# Engineering a nanobody against a GOLD domain-containing protein

The target was a GOLD domain-containing protein from a Bacteroidales bacterium, possibly a single domain of it. The site lay mostly on β-strands bearing aromatic, aliphatic and charged side chains.

Target sequence: MKKLLFYIGTLILIITLSRCMDGGSYEKYDVVLNLTSWSLPDTAKVSVPFNTSLTSLLDNSCLKNMRFEVDKYDNVTYRVYARAVYENHGEMCYDTQNYKDTTISITIEDPGKYYFYFLREGKFRKDSIVIKP

Starting nanobody: QVQLVESGGGLVQSGDSLRLSCTASGRTFSILSVGWYRQAPGKRRELVADILNEDYIKYADSVKGRFTISRDNTKDTVYLQMNSLKPEDTAVYYCNALLTRDGKDYWGKGTQVTVSS

Computed backbone of the complex, before any changes:
């Protein structure tokens, strides 16, 4: 879904094409969210799943649809962050405290040390796990 | 619309230096992580240099010791300093970055670097 600064959103677009909106602005785009907390084991075994628990926050009433991303960045490096949709139909957004969490299962097939970079306060924070045979 | 803008490319001679820069357009977005890639004619795009933070900086073997990636957080700009350029460094250079808006990696349009003998 591309940026929709021309009164274009899937649902809003249909209405706009049919009846022209009242001149209100419409914005919809994805945003990256910081994690508020995470957990990562110190060790795990080759080919045995381990869990990482992740928490992030929707702090704005215009934010919805939080998703967590665990992105294998290179052979031994992962980036971890959250995403949400910002959607505004011309209204004022207000503050919220809507925490979301998840547990993600990860399996690593080769032994060694792996690095997980968790996004917090706009910066990736390094953590690590040792995968044993 | 979010765009990454590369600059600093050009035609230089072997042994010269160039400094490429990458900035997110509009200055309303922060760069969270960034890599420089290059694509020579008829070749696949390859990683040149990559930075997540001070503890993660990687270089392709072919450029190690000659190229330096750096970030200026005060200007939200990432640089690639290219020293001791060789004809085989001739390529279009692209930045690829994760930005605070849209939550996905963006590619710049690229900047041409041509190194003559």
């Amino acid at each position: 879904m591309k940026k929709l600064l021309f009164y274009i959103g899937t649902l809003i677009l249909i209405i706009t094409l049919s009846r022209c909106m009242d001149g209100g602005s419409y914005e919809k785009y994805d945003v990256v969210l910081n994690l508020t907390s995470w957990s990562l084991p110190d060790t795990a075994k080759v080919s045995v799943p381990f869990n990482t628990s992740l928490t992030s926050l929707l702090d704005n009433s215009c934010l919805k649809n939080m998703r967590f991303e665990v992105d294998k960045y290179d052979n031994v490096t992962y980036r971890v962050y959250a995403r949400a949709v910002y959607e505004n139909h011309g209204e004022m957004c207000y503050d919220t405290q809507n925490y979301k969490d998840t547990t993600i299962s990860i399996t690593i097939e080769d032994p060694g040390k792996y690095y997980f970079y968790f996004l917090r306060e706009g910066k990736f924070r390094k953590d690590s796990i040792v995968i044993k045979p | 619309q979010v765009q990454l803008v590369e600059s600093g490319g050009g035609l230089v001679q072997s042994g010269d230096s160039l400094r490429l820069s990458c900035t997110a357009s509009g200055r309303t977005f922060s760069i969270l992580s960034v890599g420089w890639y290059r694509q020579a004619p008829g070749k696949r795009r390859e990683l040149v240099a990559d930075i997540l933070n001070e503890d993660y900086i990687k270089y392709a073997d072919s450029v190690k010791g000659r190229f330096t990636i750096s970030r200026d957080n005060t200007k939200d700009t990432v640089y690639l300093q290219m020293n001791s350029l060789k004809p085989e460094d001739t390529a279009v250079y692209y930045c690829n970055a994760l930005l605070t808006r849209d939550g996905k990696d963006y590619w710049g349009k690229g900047t041409q670097v041509t190194v003559s003998s």

All structures and binding outcomes here were computed, not measured. Numbering runs sequentially along each chain, not by an antibody scheme, and residues belong to the binder unless labelled as the target's. Each design was made from, and compared with, the best so far, called the working design.

## Design 1

With L32→M in CDR1 and D50→M in CDR2, predicted binding got much worse. L32 had packed against target V32, L119 and G122, and D50 had hydrogen-bonded to target Y73. The variant had no reliable pose, so its contacts could not explain the loss.

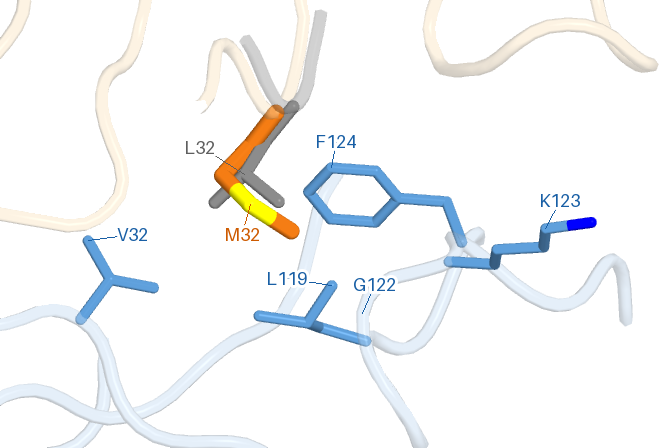
L32→M near target V32, L119 and G122, with the old side chain gray, the new one orange and target residues blue. In every panel, a dashed line is a polar contact in that particular model; a bond that most other predictions lack is treated as absent in the text.

## Design 2

After L32→V and S33→Y in CDR1, the binder was predicted to bind more loosely. The pose shifted, and the valine exchanged target V32 for target F124. The tyrosine lost serine's hydrogen bond to target R79 and made little contact, suggesting a poor fit.

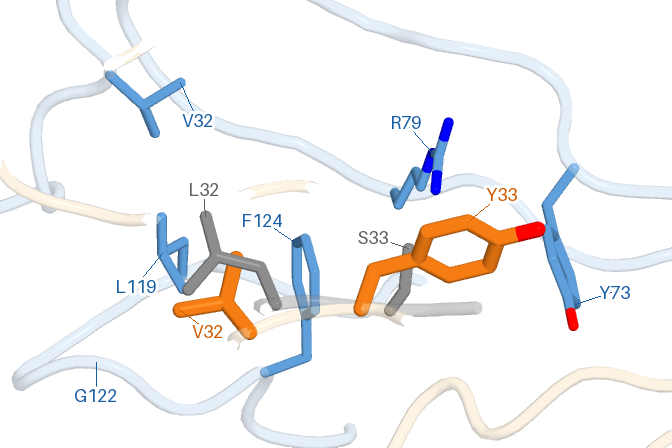
L32→V and S33→Y near target V32, R79 and F124.

## Design 3

After L32→M and the CDR2 replacement L52→I, the binder showed a large loss in computed affinity. L52 had rested against target Y73, R79 and Y117. Although both replacements preserved hydrophobic character, no dependable pose emerged, and neither could be blamed alone.

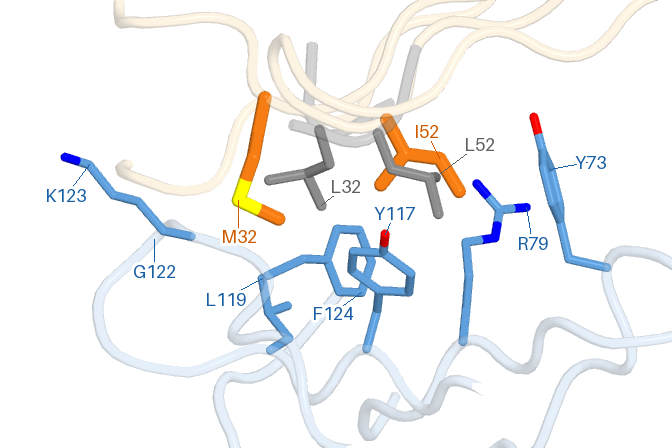
L52→I and L32→M near target Y73, Y117 and L119.

## Design 4

With L52→Y and the CDR3 replacement G103→L, modelled binding worsened sharply. The G103 backbone had hydrogen-bonded to target R83. Added bulk at either position may have interfered, but the new pose was too uncertain to tell.

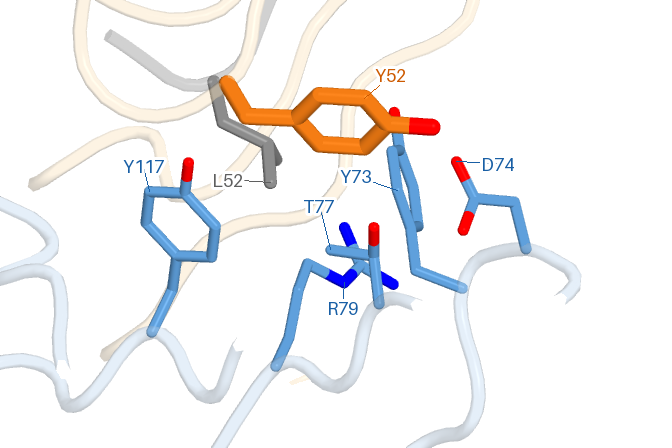
L52→Y, laid onto the earlier pose, near target Y73, R79 and Y117.

## Design 5

After L98→F and D102→G in CDR3, the binder was expected to bind tighter. Phenylalanine kept leucine's contacts with target Y81 and F124 and also reached target V32 and R79. Glycine retained the backbone hydrogen bond to target D30 but lost the one to target R83. Broader packing or greater backbone freedom may have helped. Both replacements entered the working design.

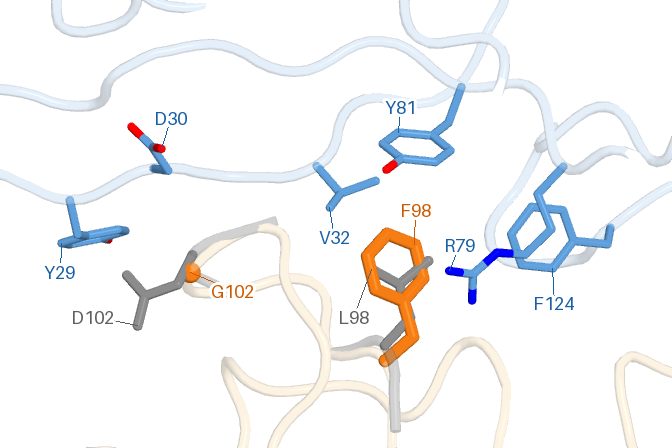
L98→F and D102→G near target D30, V32, Y81 and F124.

## Design 6

After R101→S and G102→N in CDR3, predicted affinity fell far below that of the working design. Asparagine preserved the backbone bond to target D30, but the short serine lost arginine's packing against target Y29. Losing that contact, or glycine's flexibility, could have been responsible.

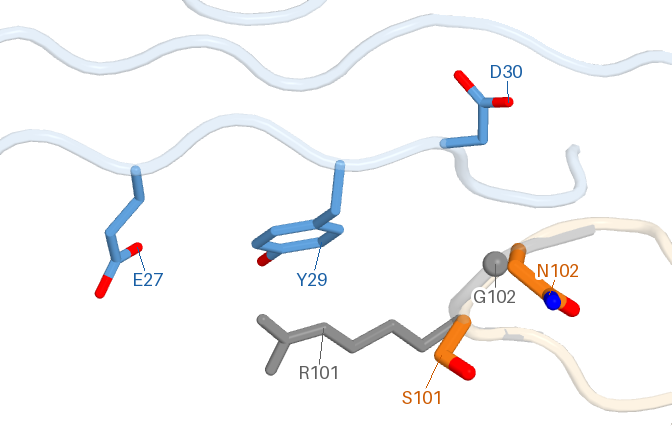
R101→S and G102→N near target E27, Y29 and D30.

## Design 7

With L32→D and the CDR2 replacement D55→E, computed binding got much worse, and no reliable pose was found. D55 had only grazed target Y117 and K126. The likelier cause was placing a charge where L32 had met the nonpolar target residues V32 and L119.

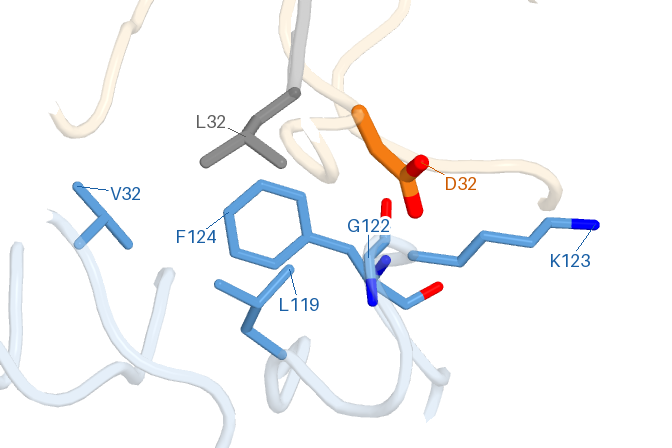
L32→D, laid onto the earlier pose, near target V32, L119 and G122.

## Design 8

After Y56→D in CDR2 and the reversion F98→L, the binder was predicted to bind tighter. Aspartate gave up tyrosine's contacts with target Y73, D74 and T77, stayed against target Y117 and formed a salt bridge with target K126. That charge pairing may have outweighed the lost contacts, including that of position 98 with target V32. Both replacements were kept.

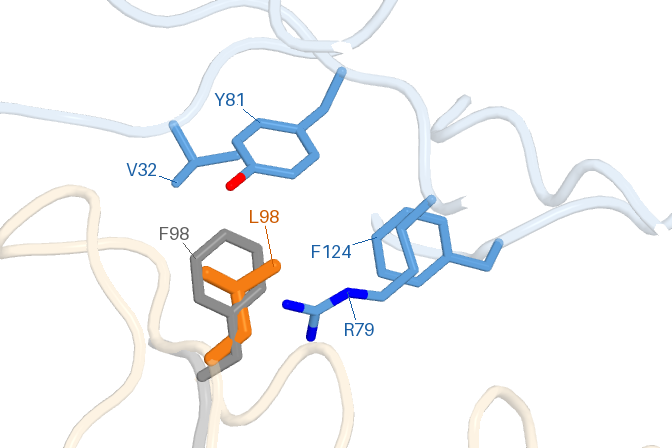
F98→L near target V32, R79, Y81 and F124.

## Design 9

After S33→A and L52→W, the binder showed a large loss in modelled affinity. Alanine lacked the hydroxyl that had bonded to target R79. Tryptophan added packing against target R79 and F124, but the pose moved and D56 lost its salt bridge to target K126.

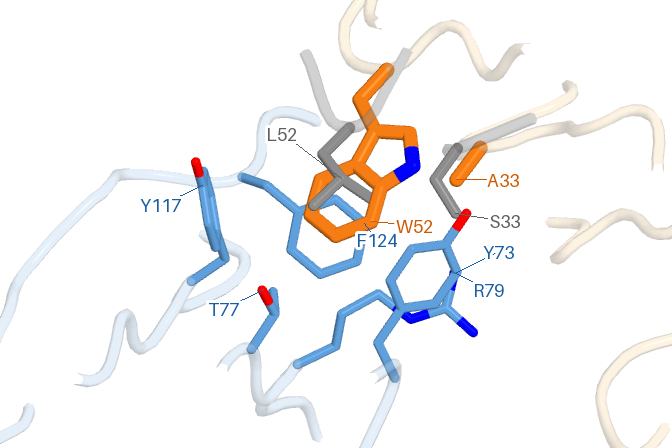
S33→A and L52→W near target Y73, R79 and F124.

## Design 10

With S33→R and L98→F, predicted binding deteriorated greatly. Arginine hydrogen-bonded to target Y73 but put a positive charge beside target R79, serine's former partner, probably causing repulsion. Phenylalanine gained contact with target V32 while losing target R79.

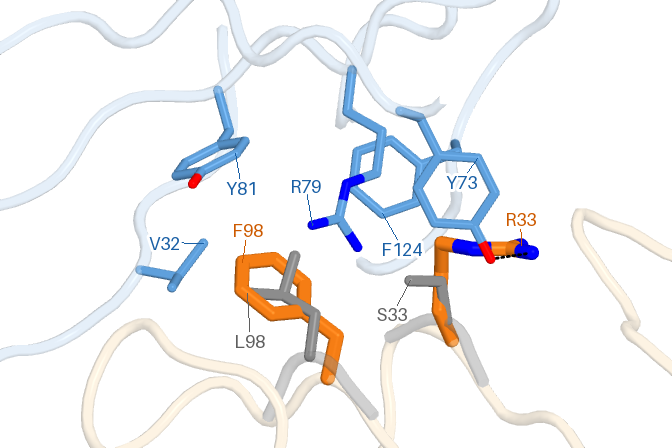
S33→R and L98→F near target V32, Y73 and R79.

## Design 11

After L52→F and L98→F, the binder was expected to bind much more loosely. Both rings made wider contact, F52 adding target T77, R79 and F124, and F98 adding target V32. However, S33 lost its hydrogen bond to target R79, perhaps through crowding.

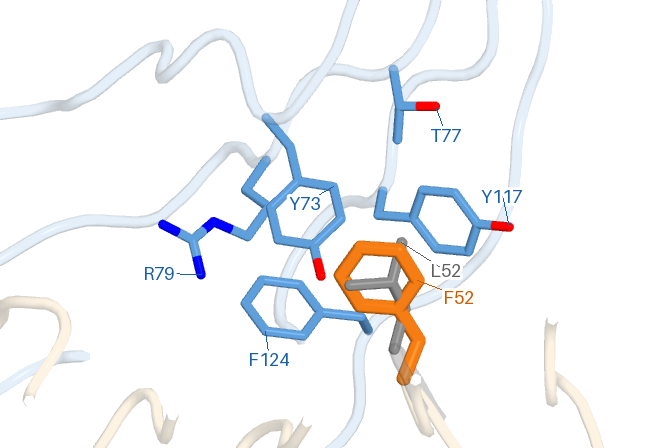
L52→F near target Y73, T77, R79 and F124.

## Design 12

After N53→S and K58→R in CDR2, the binder showed a gain in predicted affinity. Serine packed against target F124, whose backbone asparagine had hydrogen-bonded. Arginine kept the salt bridge to target D74 and added a hydrogen bond to target T77, plausibly because its broad guanidinium group could serve both partners. Both replacements were carried forward.

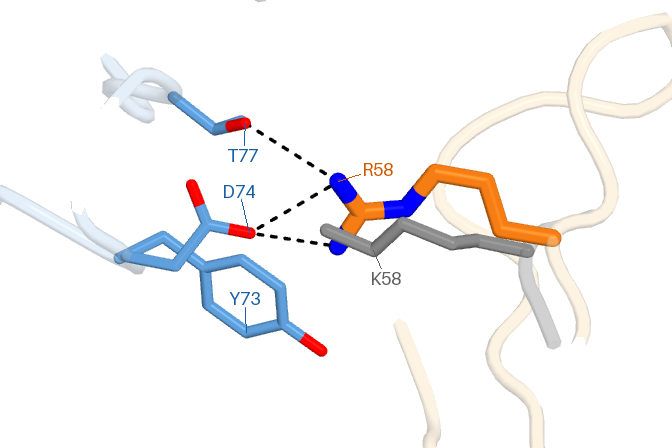
K58→R near target Y73, D74 and T77.

## Design 13

With T28→R in CDR1 and R58→Q, modelled binding got worse. Position 28, previously without a steady contact, gained a salt bridge to target E27. This apparently failed to compensate for the neutral glutamine losing the bonds to target D74 and T77.

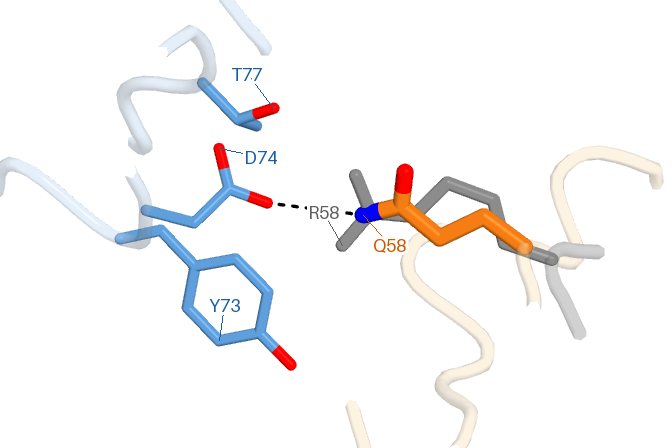
R58→Q near target Y73, D74 and T77.

## Design 14

After L52→H and G102→S, the binder was predicted to bind far more loosely. Histidine added contact with target R79, but S33 lost its bond to that residue. Serine 102 lost the backbone bond to target D30. A new hydrogen bond from R101 to target Y29 was evidently not enough to make up for these.

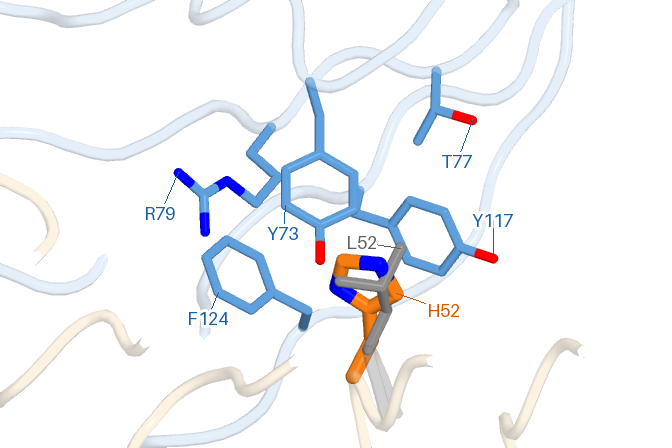
L52→H near target Y73, R79 and Y117.

## Design 15

After D50→I and R101→I, the binder showed a loss in computed affinity. I50 still touched target Y73, but both this position and framework Y37 lost their hydrogen bonds to it, although S33 gained one. I101 scarcely reached target Y29, and E54 lost its salt bridge to target K123. Any of these losses could have contributed.

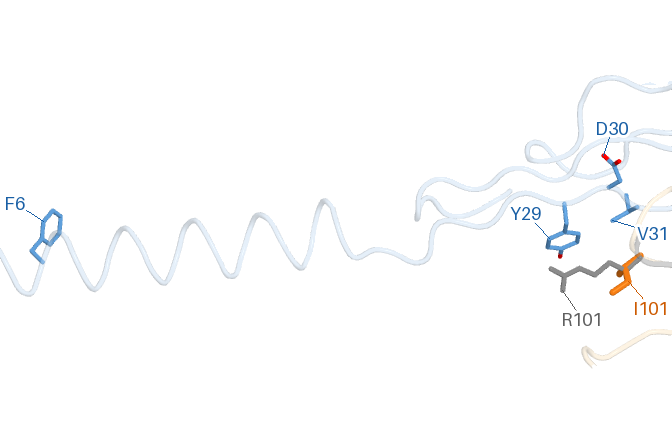
R101→I near target Y29, D30 and V31.

## Design 16

With R27→K in CDR1 and S53→P, predicted binding got worse. Neither residue at position 27 touched the target steadily, while proline kept contact with target F124 and added target Y117. The contacts did not explain the decline.

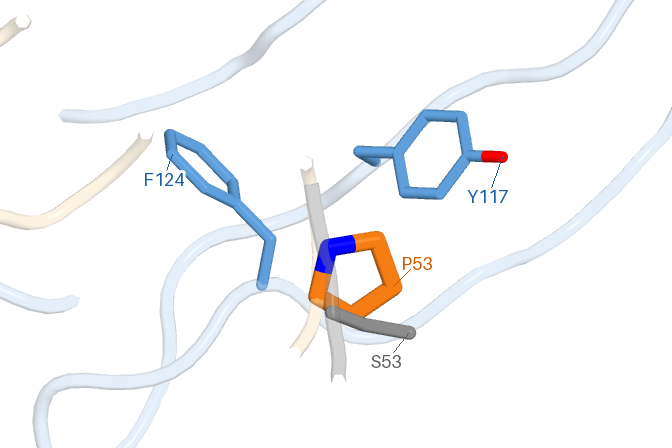
S53→P near target Y117 and F124.

## What this target wants from a binder

Design 12 was the best overall, with a confidently modelled interface and far better predicted binding than the starting nanobody. It carried N53→S, Y56→D, K58→R and D102→G, position 98 having returned to leucine.

Final sequence: QVQLVESGGGLVQSGDSLRLSCTASGRTFSILSVGWYRQAPGKRRELVADILSEDDIRYADSVKGRFTISRDNTKDTVYLQMNSLKPEDTAVYYCNALLTRGGKDYWGKGTQVTVSS

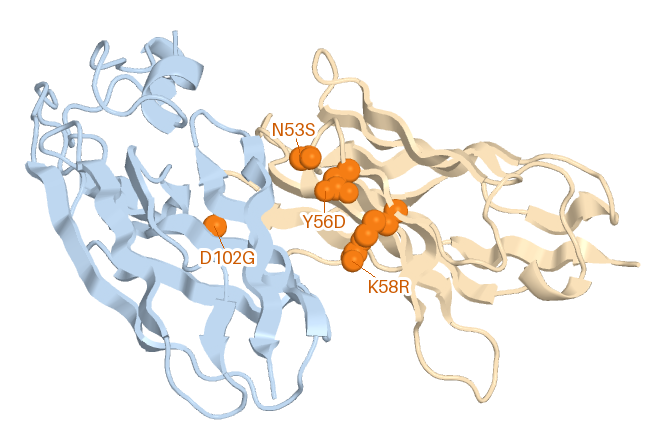
The final complex, with the target pale blue, the binder pale orange and side chains differing from the start as orange spheres.

Because replacements came in pairs, preferences at single positions remained inferences. The predictions favored leucines at 32, 52 and 98, facing target V32 and L119, target Y73 and Y117, and target Y81 and F124, respectively. They also favored hydrogen-bonding side chains, with a small serine at 33 for target R79, and Y37 and D50 for target Y73.

Complementary charges completed the favored interface: acidic E54, D56 and D105 paired with target K123, K126 and R79, and basic R58 with target D74. In CDR3, the backbones of T100, G102 and G103 bonded to target V32, D30 and R83, while the long R101 side chain lay against target Y29.

The predictions argued against charge at 32, bulk or positive charge at 33, aromatic rings at 52, a neutral residue at 58 and shorter side chains at 101. They favored preserving these hydrogen bonds and salt bridges over adding contact with larger side chains.